# Designing a nanobody against a DUF559 domain-containing protein

Target, a bacterial DUF559 domain-containing protein: MKENLKNLIKVTVRNLRKNQTKAEAKLWEALRGRQLQGKKFLRQFPIVFKWQNRERFIIADFYCHGAKLVVELDGGIHEQQKEYDELRDYVLKSLGLKVLRITNETIENDFEKALALIAFQLEK

Starting nanobody, numbered sequentially along the chain: QVQLVETGGGLVQAGGSLRLSCVASGGTSNIFRMGWFRQAPGKERDFVAGIDFFLEFTYYQDSVKGRFTISRDNAKNTVYLQMNSLKPEDTAVYYCKAGRDPSRSFVTGDAVWGRGTLVTVSS

Folding the sequences together gives this model.
């Protein structure tokens, strides 16, 4: 991985962790420290891939390596950027990763459901 | 410091066409996407079209898909919005936006805005 890309990833991750949303903070507090089924989750995790012979990256909201699971929080903007979200999901799935999208509404209003959805994916 | 200047707005009859331009200047090395938003009188600013320089991908709001085309010149500092089959409901101030976050959506990422250019579509 090129040194310029490493630095861009580092700055991007730092900024995202520093400026997390309420929903991100709430879910992280429940996932960190292997609290959900003993699985290790990382937040704002960089996933590097090649696109048209160039290295690119996506920052996953939450990632569990042991389950090959990416959890993405949806802030209600998907209507305005549906095509972009479809491309993002395609890339992640092409790398062998499962993608679970959970709305911020579910995190805020039915948190036990959010955790159950994640736990179901971890059983695989 | 990045500055965005929009041009190409004006008055056009329904069914007509316009081409908007957005020129980016100043420290442009960290611009990873550009695009257009619009604000009709009394409404919130809405996304119209985007181009992601990092993933080399274009995307559109459903209401303009098939009528509007976003493109980029070879210099990488200018994007265009070709607007065809214009309708009165397309009347708005059109804003250029330059996104500085390569990993997040254009709508939610860190960005710089232009001052806007007015498009009026008469019936």
């Amino acid at each position: 991985m090129k040194e310029n890309l490493k630095n861009l990833i580092k700055v991007t991750v730092r900024n995202l962790r520093k400026n997390q949303t309420k929903a991100e903070a709430k879910l992280w507090e429940a996932l960190r420290g292997r609290q959900l089924q003993g699985k290790k989750f990382l937040r704002q995790f960089p996933i590097v891939f090649k696109w048209q012979n160039r290295e690119r990256f996506i920052i996953a909201d939450f990632y569990c390596h042991g389950a090959k699971l990416v959890v993405e929080l949806d802030g209600g903007i998907h209507e305005q950027q549906k095509e972009y979200d479809e491309l993002r999901d395609y890339v992640l799935k092409s790398l062998g990763l499962k993608v679970l999208r959970i709305t911020n509404e579910t995190i805020e209003n039915d948190f036990e459901k959010a955790l159950a959805l994640i736990a179901f994916q971890l059983e695989k | 410091q990045v500055q965005l200047v929009e041009t190409g707005g004006g008055l056009v009859q329904a069914g007509g066409s316009l081409r908007l331009s957005c020129v980016a200047s100043g420290g442009t090395s960290n611009i990873f996407r550009m695009g257009w938003f619009r604000q009709a009188p009394g409404k919130e600013r809405d996304f119209v079209a985007g181009i992601d320089f990092f993933l080399e991908f274009t995307y559109y709001q459903d209401s303009v898909k098939g009528r509007f085309t976003i493109s980029r010149d070879n210099a990488k500092n200018t994007v265009y919005l070709q607007m065809n089959s214009l309708k009165p409901e397309d009347t708005a101030v059109y804003y250029c936006k330059a996104g500085r976050d390569p990993s997040r959506s254009f709508v939610t990422g860190d960005a710089v805005w232009g001052r806007g250019t007015l498009v009026t579509v008469s019936s």

All structures and binding effects described here are computed, not measured.

## Trial 1: D52F+S103T

When D52F+S103T enters the starting design, our baseline, predicted binding is greatly weakened. Phenylalanine cannot make the hydrogen bond from CDR2's D52 to target Y84. Threonine adds a branch in CDR3, where S103 fits against target F57 and I59. Either could be responsible, as the variant has no reliable pose.

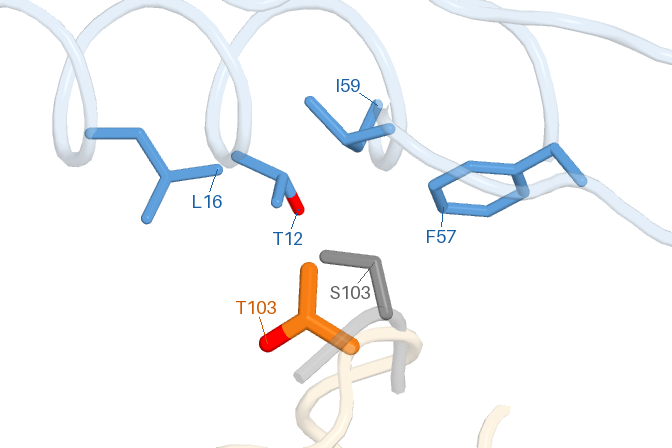
S103T near target F57 and I59, with the old side chain gray, the new one orange and target residues blue. In every panel, a dashed line is a polar contact in that particular model; some don't hold up in repeat predictions, and the text doesn't count them.

## Trial 2: R104N+S105D

R104N+S105D is predicted to hurt binding. Binder R104 forms salt bridges with target E24 and D61, while S105 hydrogen-bonds to target Q81. The new contacts are uncertain, but removing a positive charge and adding a negative one plausibly suits this acidic patch poorly.

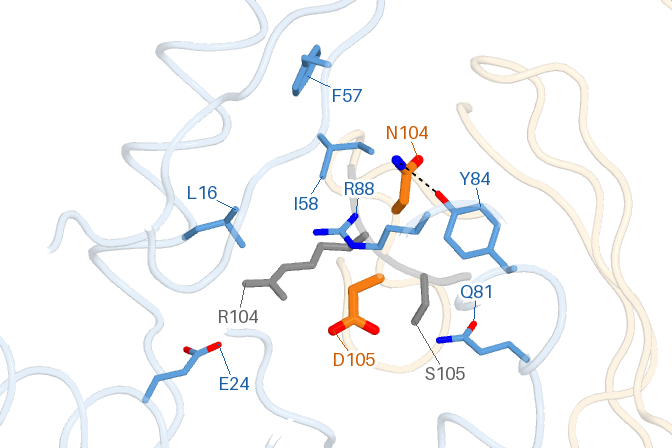
R104N+S105D near target E24, Q81 and Y84.

## Trial 3: F32L+E56S+Y59L+S103L

Variant F32L+E56S+Y59L+S103L is classed as strongly affinity-lowering in the prediction. It removes rings that rest on target L8 (from F32) and on E83 and Y84 (from Y59), gives up E56's salt bridge to target R56, and enlarges residue 103. With no dependable pose, these possible costs cannot be separated.

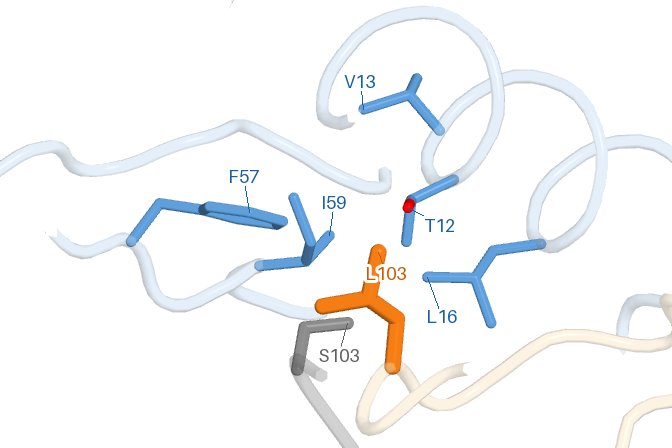
S103L, overlaid on the earlier pose, near target F57 and I59.

## Trial 4: Y59W+P102R+F106I+T108R

The Y59W+P102R+F106I+T108R variant's predicted affinity sinks below the baseline. Binder P102 lies against target L8 and F57, and T108 against target I77, so both arginines may bring charge to nonpolar surfaces. Y59W also enlarges an interface ring, while F106 had little contact to lose. The variant's placement remains unresolved.

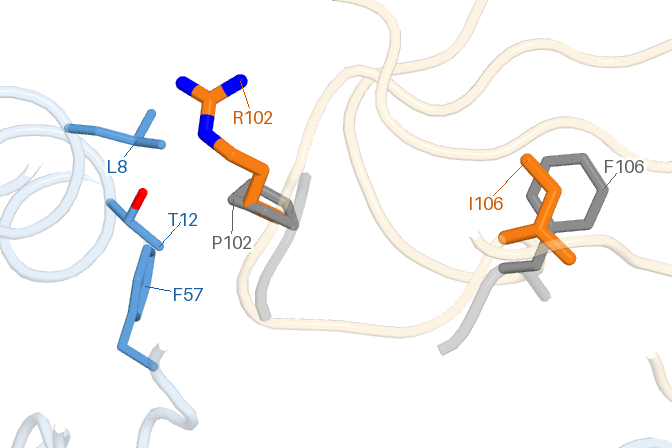
P102R+F106I, overlaid on the earlier pose, with target L8, T12 and F57.

## Trial 5: E56Y+D101H+R104L+T108G

With E56Y+D101H+R104L+T108G introduced, predicted binding is weakened. No trustworthy pose emerges, but leucine cannot keep R104's salt bridges to target E24 and D61, echoing trial 2. The side chains touching target R56 and I77 change too, as does the loosely engaged D101, so the cause is uncertain.

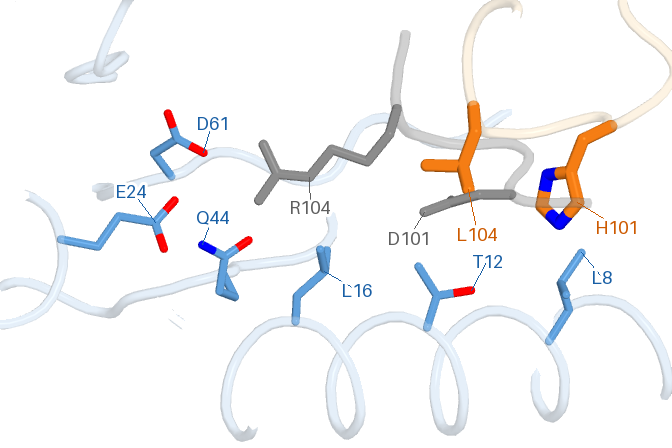
R104L+D101H near target L16, E24 and D61.

## Trial 6: D101F+R104K

D101F+R104K helps predicted binding and becomes the baseline. Binder D101 only grazes a target helix, whereas phenylalanine lies against its V11, T12 and N15. K104 keeps the salt bridges to target E24 and D61 and adds a hydrogen bond to Q44. Covering more surface while preserving the charge probably explains the gain.

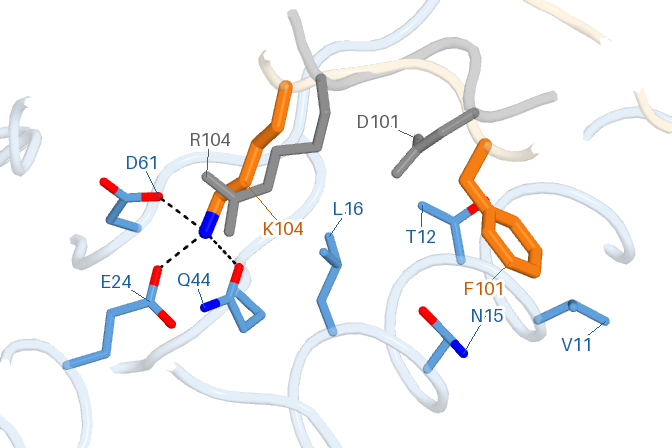
D101F+R104K near target T12, N15, E24, Q44 and D61.

## Trial 7: F32Y+S103G+V107G+D110Y

Variant F32Y+S103G+V107G+D110Y is predicted to be affinity-enhancing and is carried forward. G103 keeps its backbone hydrogen bond to target R88 and gains one to the backbone of target I59, perhaps because glycine lets the chains approach closely. Y110 trades a hydrogen bond to target N15 for one to E24 and covers L16 and T21. These gains seem to outweigh the contact that Y32 and G107 surrender, though no substitution is tested alone.

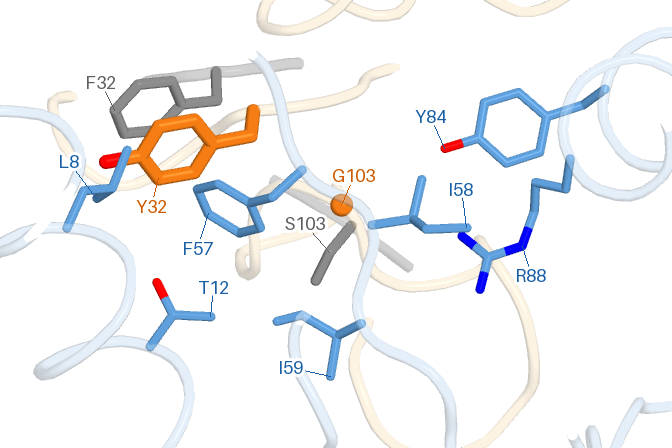
S103G+F32Y with target L8, I59 and R88.

## Trial 8: Y59W+F101I+P102L+F106R

The Y59W+F101I+P102L+F106R variant's computed affinity falls far below the baseline. W59 loses tyrosine's hydrogen bond and packing with target Q81. I101 only brushes the helix that phenylalanine covered, and L102 loses target T12. R106 gains a salt bridge to target E24, which apparently cannot repay the poorer fit.

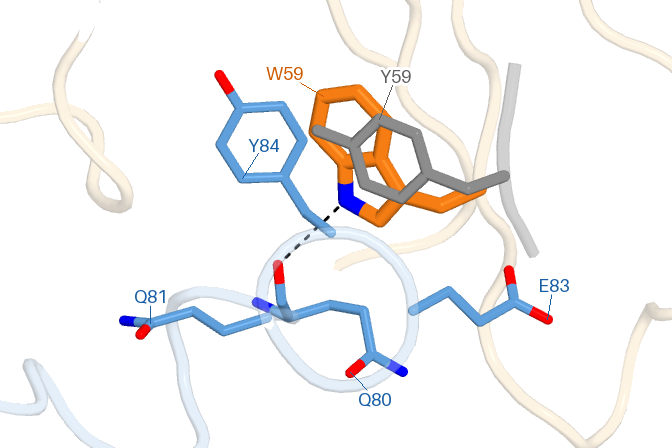
Y59W near target Q81, E83 and Y84.

## Trial 9: D52L+E56D

When D52L+E56D is introduced, modelled binding is greatly weakened. L52 still touches target Y84 but cannot hydrogen-bond to it. D56, shorter than glutamate, loses the salt bridge that the baseline now makes to target R54. Binder L55 and F57 also lose contacts, to target W51 and Y84 respectively, suggesting that CDR2 as a whole sits less well.

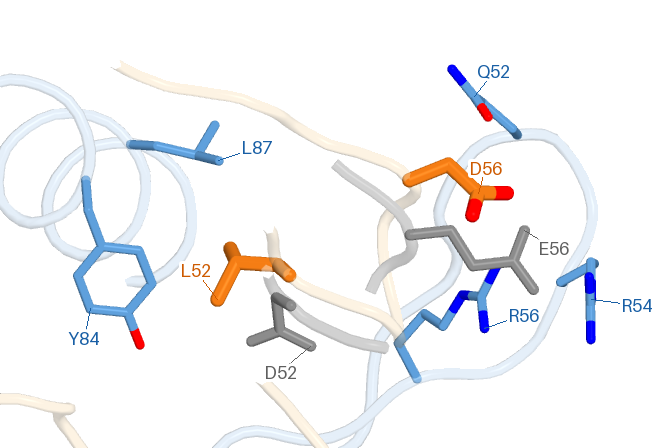
D52L+E56D near target R54, R56 and Y84.

## Trial 10: E56Y+G109E

E56Y+G109E neither helps nor hurts predicted binding, so the baseline stays. Y56 gives up the salt bridge to target R54 and only skims target Q52 and R56, while binder E109 approaches the like-charged target E108. These contacts do not explain the tie. The bridge appears dispensable, which points toward D52L as the costlier change in trial 9.

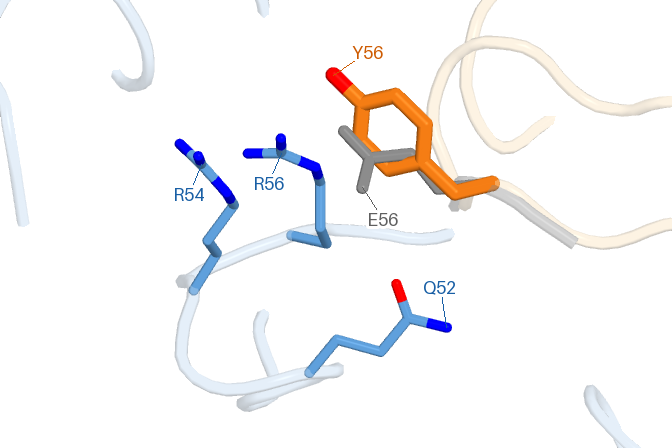
E56Y near target Q52, R54 and R56.

## Trial 11: D52S+F54M+Y59W+G103D

Variant D52S+F54M+Y59W+G103D is predicted to be sharply affinity-lowering and cannot be placed with confidence. It alters both D52 and Y59 beside target Y84, and removes the F54 ring from target L5, R56 and F57. Aspartate may also crowd the spot where G103 meets the backbone of target I59.

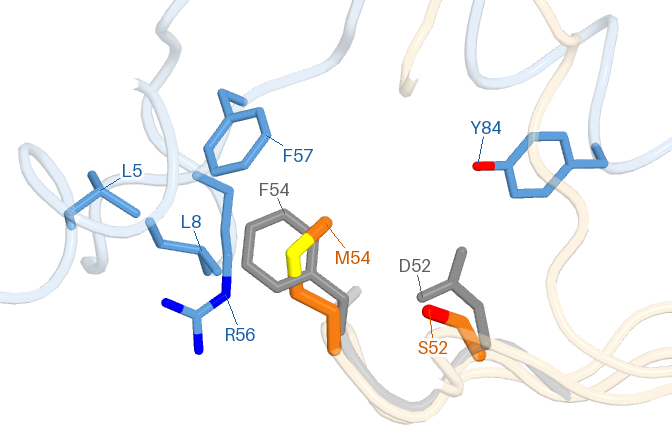
F54M+D52S, overlaid on the earlier pose, near target L5, F57 and Y84.

## Trial 12: R33N+A111G

The R33N+A111G variant's predicted affinity rises above the baseline, which it replaces. In CDR1, R33 hydrogen-bonds to target Q81 and Y84, yet N33 makes no lasting contact, nor does residue 111 before or after. Elsewhere, binder D46, F47 and F57 gain packing on target H78, E79 and E83 respectively, while Y59 loses its hydrogen bond to target Q81 and K104 its bridge to target E24. The benefit may be indirect, arising from a resettled interface.

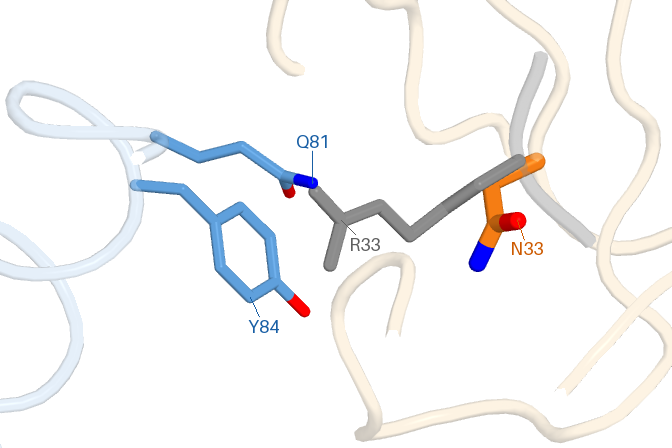
R33N near target Q81 and Y84.

## Trial 13: N33S+F101Y+F106L+T108S

Introducing N33S+F101Y+F106L+T108S leaves predicted binding essentially unchanged, and the baseline is kept. Y101 preserves the ring on target N15 and L16 and also reaches T12. L106 loosens its contact with target Q81, S108 loses a hydrogen bond to target E79, and residue 33 remains unengaged. Small gains and losses may cancel.

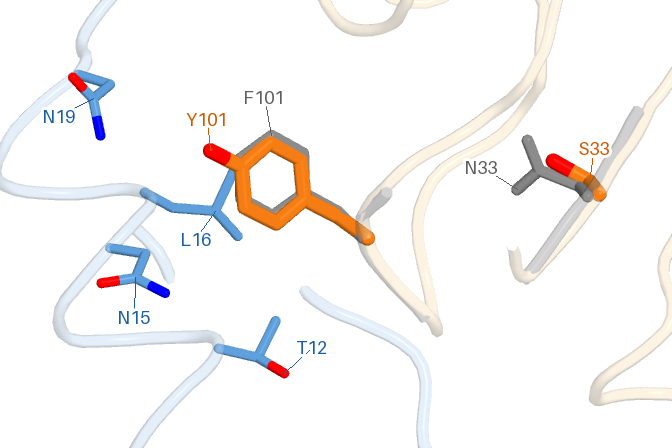
F101Y+N33S with target T12, N15 and L16.

## Trial 14: D52A+L55P

D52A+L55P hurts computed binding. A52 loses the hydrogen bond and most contact with target Y84. P55 loses its packing on that tyrosine and its backbone hydrogen bond to target W51. Proline lacks an amide hydrogen and constrains the loop, which may also explain why neighbouring F54 loses its backbone bond to target R56.

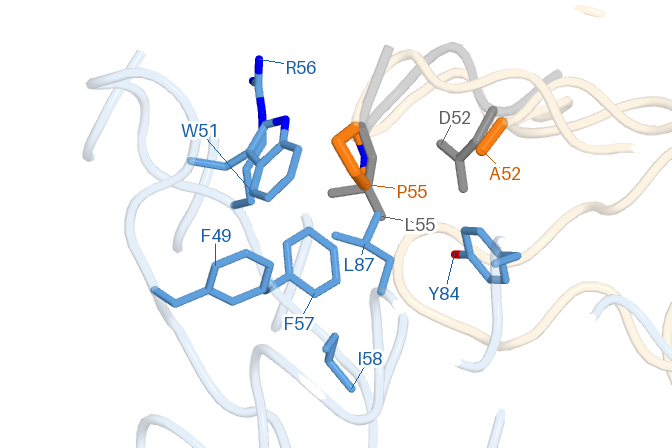
L55P+D52A near target W51, R56 and Y84.

## Trial 15: D52G+Y59L+F101Q+K104Y

Variant D52G+Y59L+F101Q+K104Y is predicted to be strongly affinity-lowering. It strips away D52's hydrogen bond and Y59's ring at target Y84, F101's ring at target N15 and L16, and K104's charge at target D61. No credible pose remains to show which loss matters most.

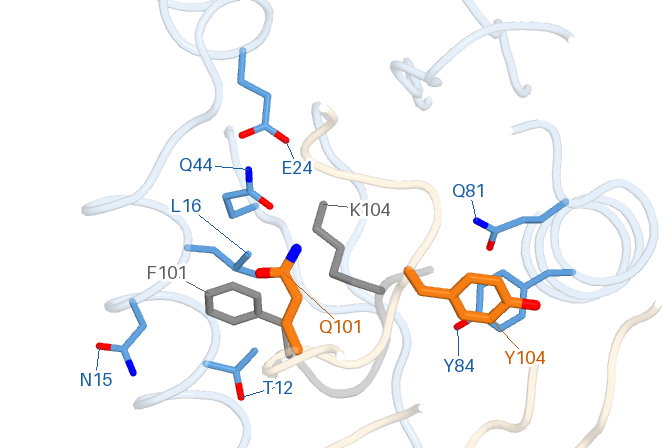
K104Y+F101Q, overlaid on the earlier pose, near target N15, L16 and Q44.

## The resulting design

The best design comes from trial 12 and carries F32Y+R33N+D101F+S103G+R104K+V107G+D110Y+A111G. Its predicted binding is far better than the start's, with moderate confidence in the modelled interface.

Its sequence is: QVQLVETGGGLVQAGGSLRLSCVASGGTSNIYNMGWFRQAPGKERDFVAGIDFFLEFTYYQDSVKGRFTISRDNAKNTVYLQMNSLKPEDTAVYYCKAGRFPGKSFGTGYGVWGRGTLVTVSS

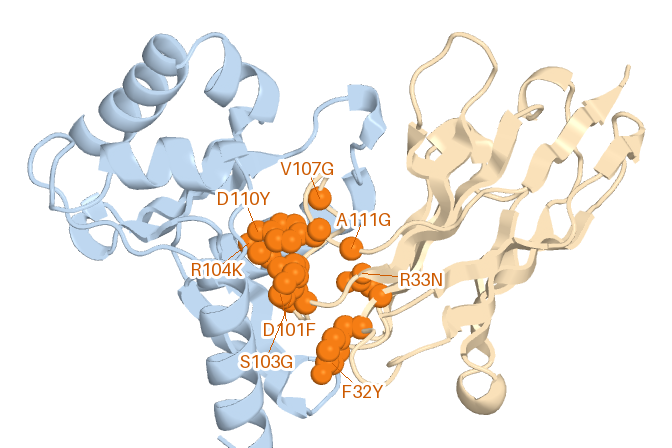
The whole complex, with the target pale blue, the binder pale orange and side chains changed from the start as orange spheres.

## What this target wants from a binder

Substitutions always come in groups here, so preferences at single positions are inferences.

In CDR2, the predictions favor surrounding target Y84 with an aspartate at 52 for hydrogen bonding, and with L55, F57 and Y59 for packing. Every variant replacing D52 or Y59 fares worse. Binder F54 and L55 also make backbone bonds to target R56 and W51, while the framework extends the interface along target H78 to E83.

In CDR3, they favor phenylalanine or tyrosine at 101 against the helix bearing target N15 and L16, proline at 102 against target L8 and F57, and glycine at 103 beside the target I59 backbone. Position 104 appears to need a positive charge for target D61, and a tyrosine at 110 can both cover target L16 and hydrogen-bond to E24.

The predictions argue against bulk at 103, a neutral residue at 104 and proline at 55. They suggest more freedom at 33 and 56, where polar contacts to the target can be given up without an overall loss.